This site asks a binder to cover an apolar stretch of helical surface, built largely from alanine, valine, leucine and methionine, while accommodating the charged side chains around it. The target is the C-terminal domain-containing protein of a TetR transcriptional regulator (Proteobacteria type) from Croceicoccus, possibly a single domain of it. Every structure and binding effect here is a computational prediction, not a measurement.

Target sequence: MYRYLDHRTADLAPAEAFIVAATRKWVGAVSKRKCPADAVASDFLDRGLMAGVGAFHRILTVLNVRARLRFGFAMEGCPLIAEGEALILSLLQERCSRAVTLQCIFGQEHVAEVCSAAIDDFNAALHVAGMPL

Starting minibinder, 71 residues: GYEELLEEKKDDSEEARERVLEKLKKKSLKDLVAMAEEVNLRPKSKSPEYLIIVLIFALVTHAHKEDFENV

This is the structural model for those sequences.
């Protein structure tokens, strides 16, 4: 599901833009061996998303460590949506194909289920905070 | 302490996540700082909400260590 590929970040809805920006900060911190919590904490606090921060971290760590496929992520400020960012947005929004997509990504049912549950919990937190996708 | 929450966080259920968050919200600032120091965290702020987020990240990381072995 690649409907976001080659789209501009300026075209994203506010919740989508938040997720892309937070993902870039998380990935940037991890790639530099810095604390990803420090990188994203203020963004989550500013939006009342404390209940979703654990699920957010879980989704990204499972993708980073257990995915059989590699996905690109852009640096902060990049005007185009990267492949990994598009994947995350698609997983958050597309319930019907999510299980098949996660099975393809991970190749293990239990990992796909863990990731799917974290996605549901993050969406629930977004809903409560008034930021549904 | 931290170890008790860590065992509880190994459960990936929404209920476990909610219980861990609720328990952290009930901790005093002194307790939150002590927990952060126990696991060698250097948070940029001592606000309770900031410390809770940092601890949640640490708990998720430690409870699911297999997810981080290639990071």
């Amino acid at each position: 599901m690649y409907r976001y590929l080659d789209h501009r970040t300026a075209d994203l809805a506010p919740a989508e833009a938040f997720i892309v920006a937070a993902t870039r900060k998380w990935v940037g911190a991890v790639s530099k061996r810095k604390c990803p919590a420090d990188a994203v904490a203020s963004d989550f606090l500013d939006r009342g998303l404390m209940a979703g921060v654990g699920a957010f971290h879980r989704i990204l760590t499972v993708l980073n460590v257990r995915a059989r496929l590699r996905f690109g992520f852009a640096m902060e400020g990049c005007p185009l949506i990267a492949e990994g960012e598009a994947l995350i947005l698609s997983l958050l929004q597309e319930r019907c194909s999510r299980a098949v997509t996660l099975q393809c990504i991970f190749g293990q049912e239990h990992v796909a289920e863990v990731c799917s549950a974290a996605i549901d919990d993050f969406n629930a937190a977004l809903h409560v905070a008034g930021m549904p996708l | 302490g931290y170890e008790e929450l860590l065992e509880e966080k190994k459960d990936d259920s929404e209920e476990a996540r909610e219980r861990v968050l609720e328990k952290l919200k009930k901790k005093s600032l002194k307790d939150l700082v002590a927990m952060a120091e126990e696991v060698n965290l250097r948070p940029k702020s001592k606000s309770p909400e900031y410390l809770i987020i940092v601890l949640i990240f640490a708990l998720v990381t430690h409870a699911h260590k297999e997810d981080f072995e290639n990071v």

Most contacts come from the binder's fourth helix. Each round modifies the baseline, the best design so far.

## Round 1: F57K and F68L

With F57K and F68L, predicted affinity falls sharply, and the baseline stays. Binder Phe57 lies against target Pro36, Ala37, Val40, Val53 and His57, while binder Phe68 meets target Thr61. The variant cannot be placed reliably. Putting lysine's charge in an apolar patch is plausibly costly, though either swap could be responsible.

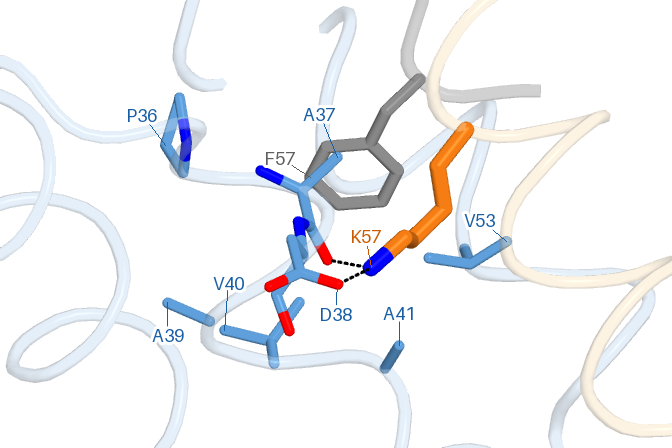
F57K beside target Pro36, Ala37, Val40 and Val53, with the old side chain gray, the new one orange and target residues blue. Only one of the repeated predictions is pictured each time, with dashes for its possible hydrogen bonds; some don't hold up in repeat predictions, and the text doesn't count them.

## Round 2: Y50W

Should Y50W be made, recognition is expected to deteriorate badly, so it is dropped. Binder Tyr50 hydrogen-bonds to target Asp38 and rests against Ala41 and Leu45. Tryptophan yields no dependable binding geometry, perhaps because its fused rings are too wide.

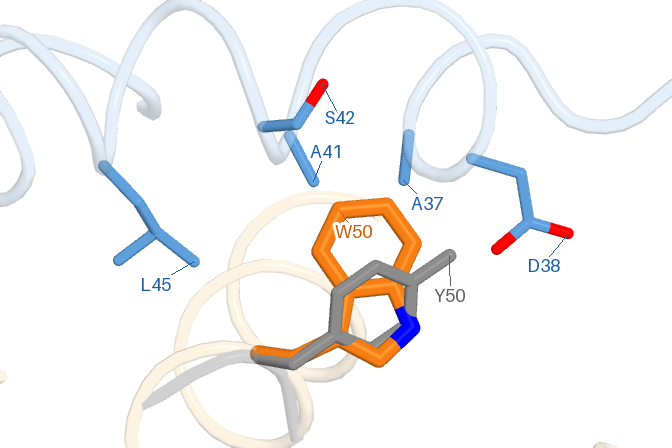
Y50W overlaid on the earlier pose, near target Asp38, Ala41 and Leu45.

## Round 3: F57W

The complex bearing F57W is likely far looser than the baseline, which stands. No convincing arrangement emerges. Tryptophan is still aromatic, so the target patch around Pro36 and His57 seems to select for shape as well.

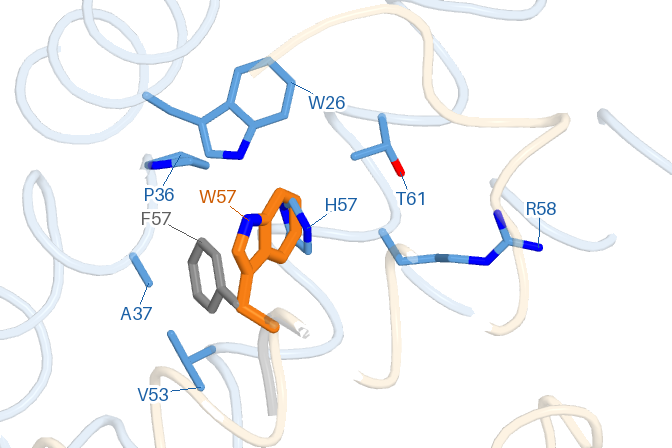
F57W overlaid on the earlier pose, near target Trp26, Pro36, Val53 and His57.

## Round 4: Y50Q and I53G

Through Y50Q and I53G, modelled affinity drops steeply, and neither is kept. The binder gives up the ring at 50 and the side chain of Ile53, which fills space against target Ala41, Leu45 and Val53. Placement becomes uncertain. Lost apolar contact and glycine's poor helix propensity may both contribute.

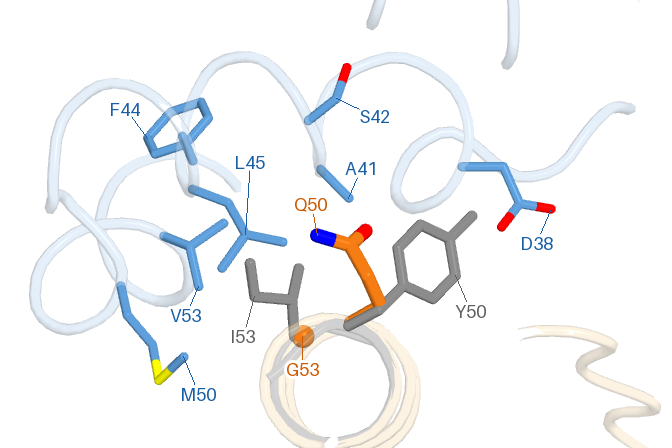
Y50Q and I53G overlaid on the earlier pose, near target Asp38, Ala41, Leu45 and Val53.

## Round 5: T61N and V71N

Make T61N and V71N, and predicted recognition improves, giving a new baseline. Binder Asn61 keeps threonine's hydrogen bond to target His57, while binder Asn71 loses valine's glancing contact with target Val65.

Elsewhere, binder Asp67 gains a backbone hydrogen bond to target Arg66 and contact with Val114. Binder Phe68 reaches target Arg58, though binder Phe57 leaves target Val40. The helix end may sit better, but neither swap can be credited alone.

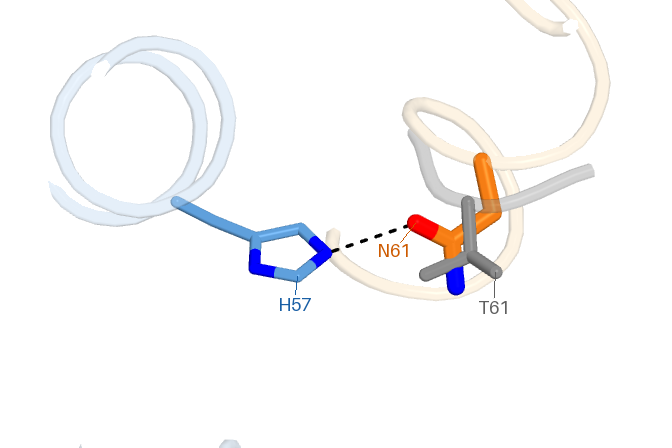
T61N beside target His57.

## Round 6: K25M

The complex with K25M is likely about as tight as the baseline, which is retained. In the binder's second helix, methionine only grazes target Met50, as lysine does, and binder Glu49 loses touch with that residue. Position 25 appears too peripheral for an apolar side chain to help.

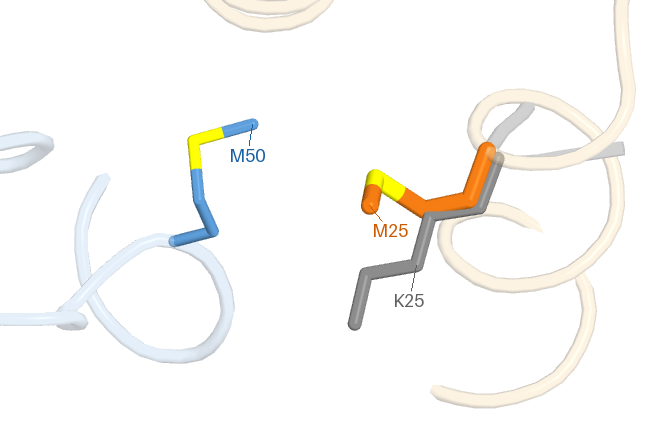
K25M beside target Met50.

## Round 7: Y50W

With Y50W on the updated baseline, computed affinity falls heavily, and the swap is again discarded. Binder Tyr50 engages target Asp38 and Ala41, whereas tryptophan leaves the pose unresolved. The distant changes at 61 and 71 evidently do not rescue it.

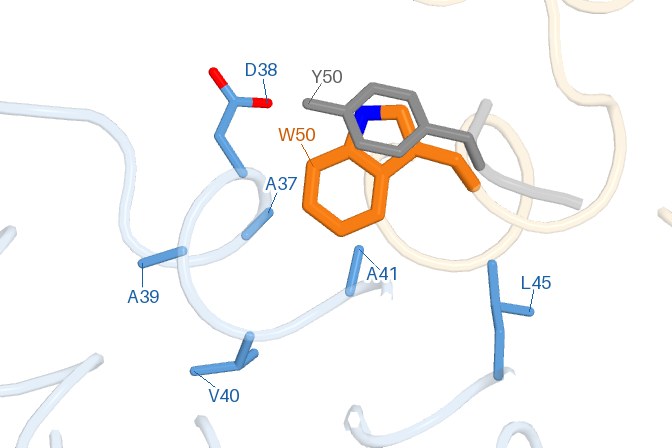
Y50W overlaid on the earlier pose, near target Ala37, Asp38 and Ala41.

## Round 8: V60L and H64I

Should V60L and H64I be made, predicted recognition continues essentially unaltered, and the baseline stays. Binder Leu60 keeps valine's contacts with target Gly54 and His57 but loses Arg58. Binder Ile64 trades histidine's hydrogen bond to target Arg58 for apolar contact with Arg58 and Thr61.

Binder Asp67 loses its bonds to target Arg58 and Arg66, while binder Phe57 regains target Val40 and binder Phe68 meets target Arg66. Gains and losses may roughly cancel.

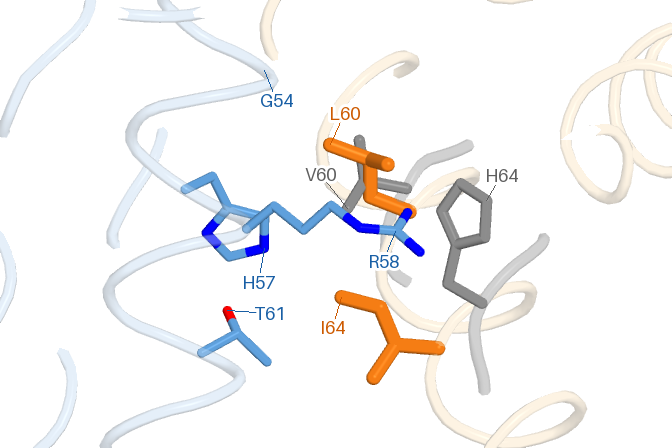
V60L and H64I near target Gly54, His57, Arg58 and Thr61.

## Round 9: I53G and D67G

The complex carrying I53G and D67G is likely much looser, and the pair is set aside. Glycine removes binder Ile53's apolar contacts and binder Asp67's salt bridge to target Arg58, and no trustworthy pose results. The glycines may also weaken the helix, and their separate effects are unknown.

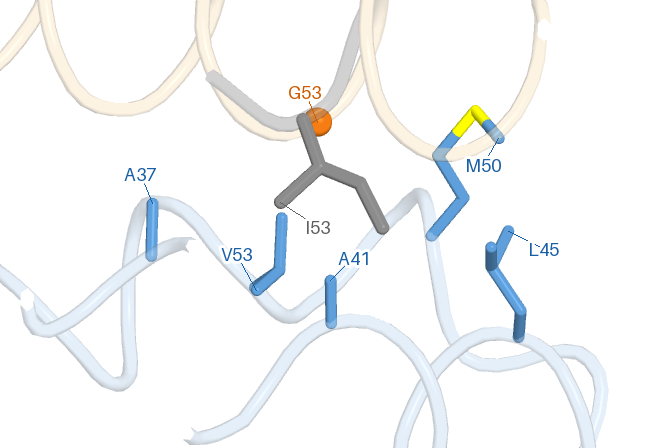
I53G overlaid on the earlier pose, near target Ala41, Leu45, Met50 and Val53.

## Round 10: Y50H

Through Y50H, predicted affinity rises, and the swap joins the baseline. Histidine preserves tyrosine's hydrogen bond to target Asp38 and its contact with Ala41. Binder Val54 now reaches target Ala37, and binder Phe57 recovers target Val40. A smaller ring may let the helix settle closer, consistent with tryptophan's poor showing.

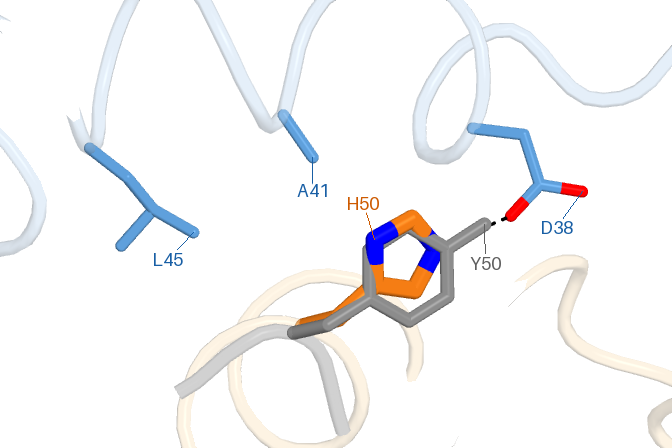
Y50H near target Asp38, Ala41 and Leu45.

## Round 11: D67A

Make D67A, and recognition is expected to deteriorate, so aspartate stays. Binder Asp67 forms salt bridges with target Arg58 and Arg66 in this baseline, whereas alanine holds no lasting contact. Binder His64 also loses target Arg58, which now has the like charges of binder Lys9 and Arg17 nearby. The acid probably helps balance this basic edge.

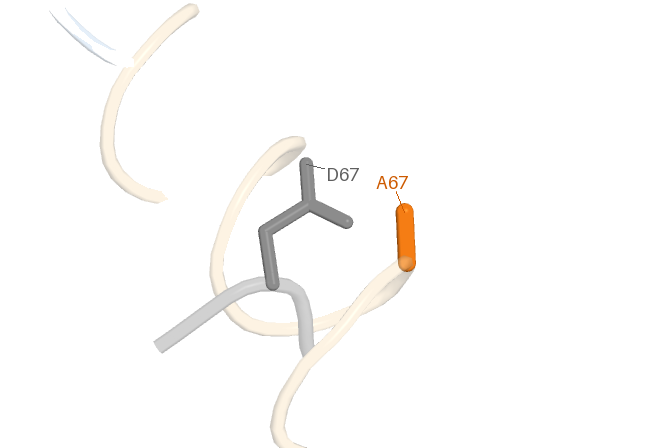
D67A with the old binder overlaid on the new pose, and no target residue close enough to draw.

## Round 12: F57V

The complex with F57V is likely far looser, leaving the baseline unchanged. The binder finds no reliable seat. Valine is apolar but probably too short to span target Pro36 to His57. Together with the tryptophan result, this suggests a space sized for phenylalanine.

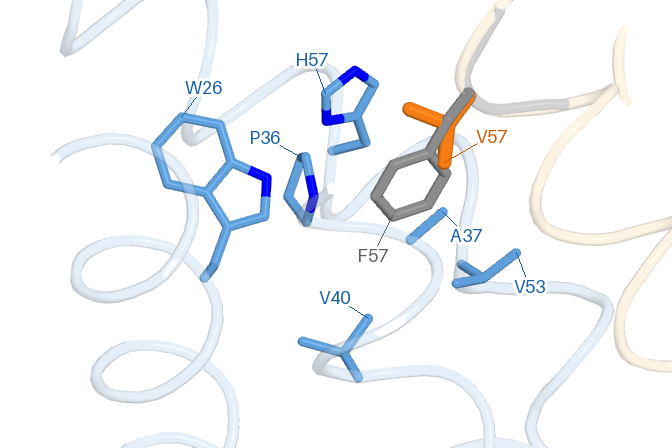
F57V overlaid on the earlier pose, near target Pro36, Val40, Val53 and His57.

## Round 13: R17F and R42K

With R17F and R42K, modelled affinity falls, and both are dropped. Binder Arg17 forms a salt bridge with target Asp121, while phenylalanine touches target Gly54 instead. Binder Lys42, like arginine, only brushes target Asp38. Binder His64 also shifts from target Arg58 to Thr61 and Val62. The lost ion pair is a plausible cause, though it is not isolated.

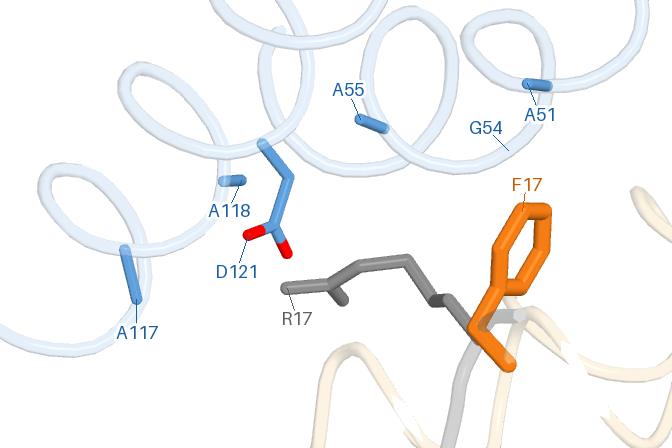
R17F near target Gly54 and Asp121.

## Round 14: E49D and I53V

Should E49D and I53V be made, predicted recognition improves, and both enter the baseline. Each shortens a side chain by one carbon. Binder Asp49 still meets target Leu45 and Met50, and binder Val53 still meets target Ala41, Leu45 and Val53. These unchanged contacts do not explain the gain.

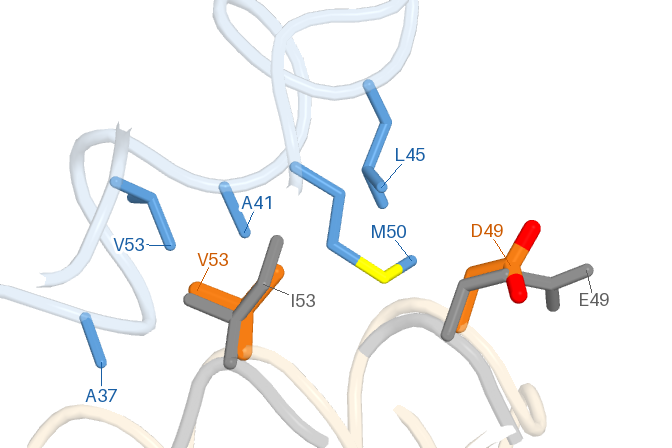
I53V and E49D near target Ala41, Leu45, Met50 and Val53.

## Round 15: S47R and H50W

The complex bearing S47R and H50W is likely far looser, so the baseline holds. Binder Ser47, in a loop, has no persistent target contact, while binder His50 hydrogen-bonds to target Asp38. The variant's position is indeterminate. Tryptophan is the likelier cause, given rounds 2 and 7.

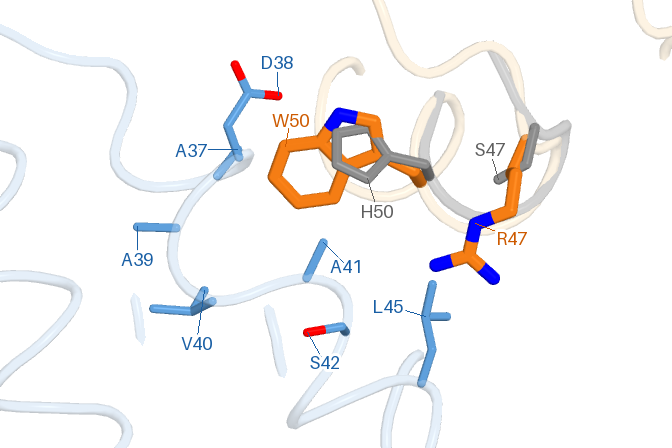
H50W and S47R overlaid on the earlier pose, near target Asp38, Ala41 and Leu45.

## Round 16: D49E and F57A

Through D49E and F57A, computed affinity falls sharply, and neither is kept. The binder adopts a different pose, with its Glu49 forming a salt bridge to target Arg68 and its Ala57 touching target Leu87. Earlier baselines accommodate Glu49, so losing the phenyl ring is the more probable cause.

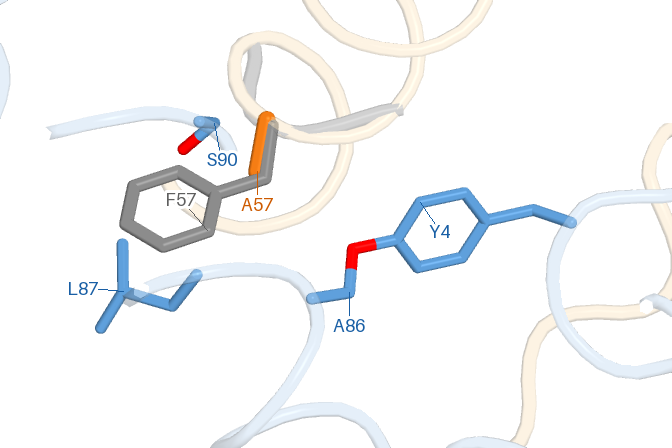
F57A with the old binder overlaid on the new pose, near target Tyr4, Ala86, Leu87 and Ser90.

## The resulting design

The best design comes from round 14 and carries E49D, Y50H, I53V, T61N and V71N. It is predicted to bind far better than the start, with a confidently modelled interface.

Final sequence: GYEELLEEKKDDSEEARERVLEKLKKKSLKDLVAMAEEVNLRPKSKSPDHLIVVLIFALVNHAHKEDFENN

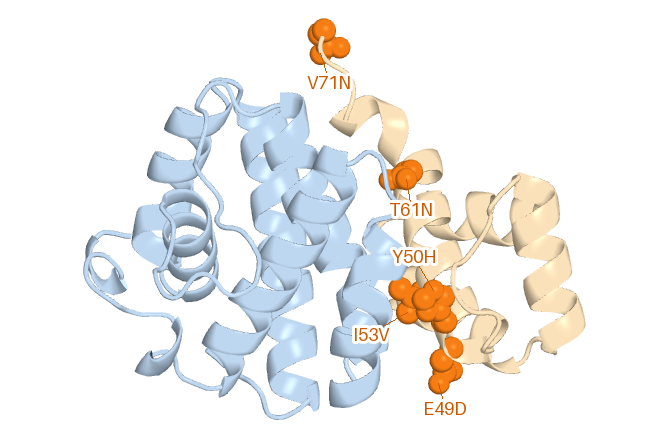
The final complex, with the target pale blue, the binder pale orange and side chains that differ from the start as orange spheres.

The predictions favor a closely fitted helix with phenylalanine at binder position 57, spanning target Pro36 to His57. They favor a compact hydrogen-bonding ring at binder 50, best histidine among those tried, facing target Asp38. Binder 53 suits a branched apolar side chain against target Ala41 and Leu45. Val53 with Asp49 in the binder is favored as a pair, as is Asn61 with Asn71.

At the edges, the models favor keeping binder Asp67 near target Arg58 and Arg66, and probably binder Arg17 opposite target Asp121. Binder positions 25, 60 and 64 appear more tolerant. They disfavor tryptophan at 50 or 57, small or charged replacements for binder Phe57, and glycine at 53, although glycine appears only alongside other swaps.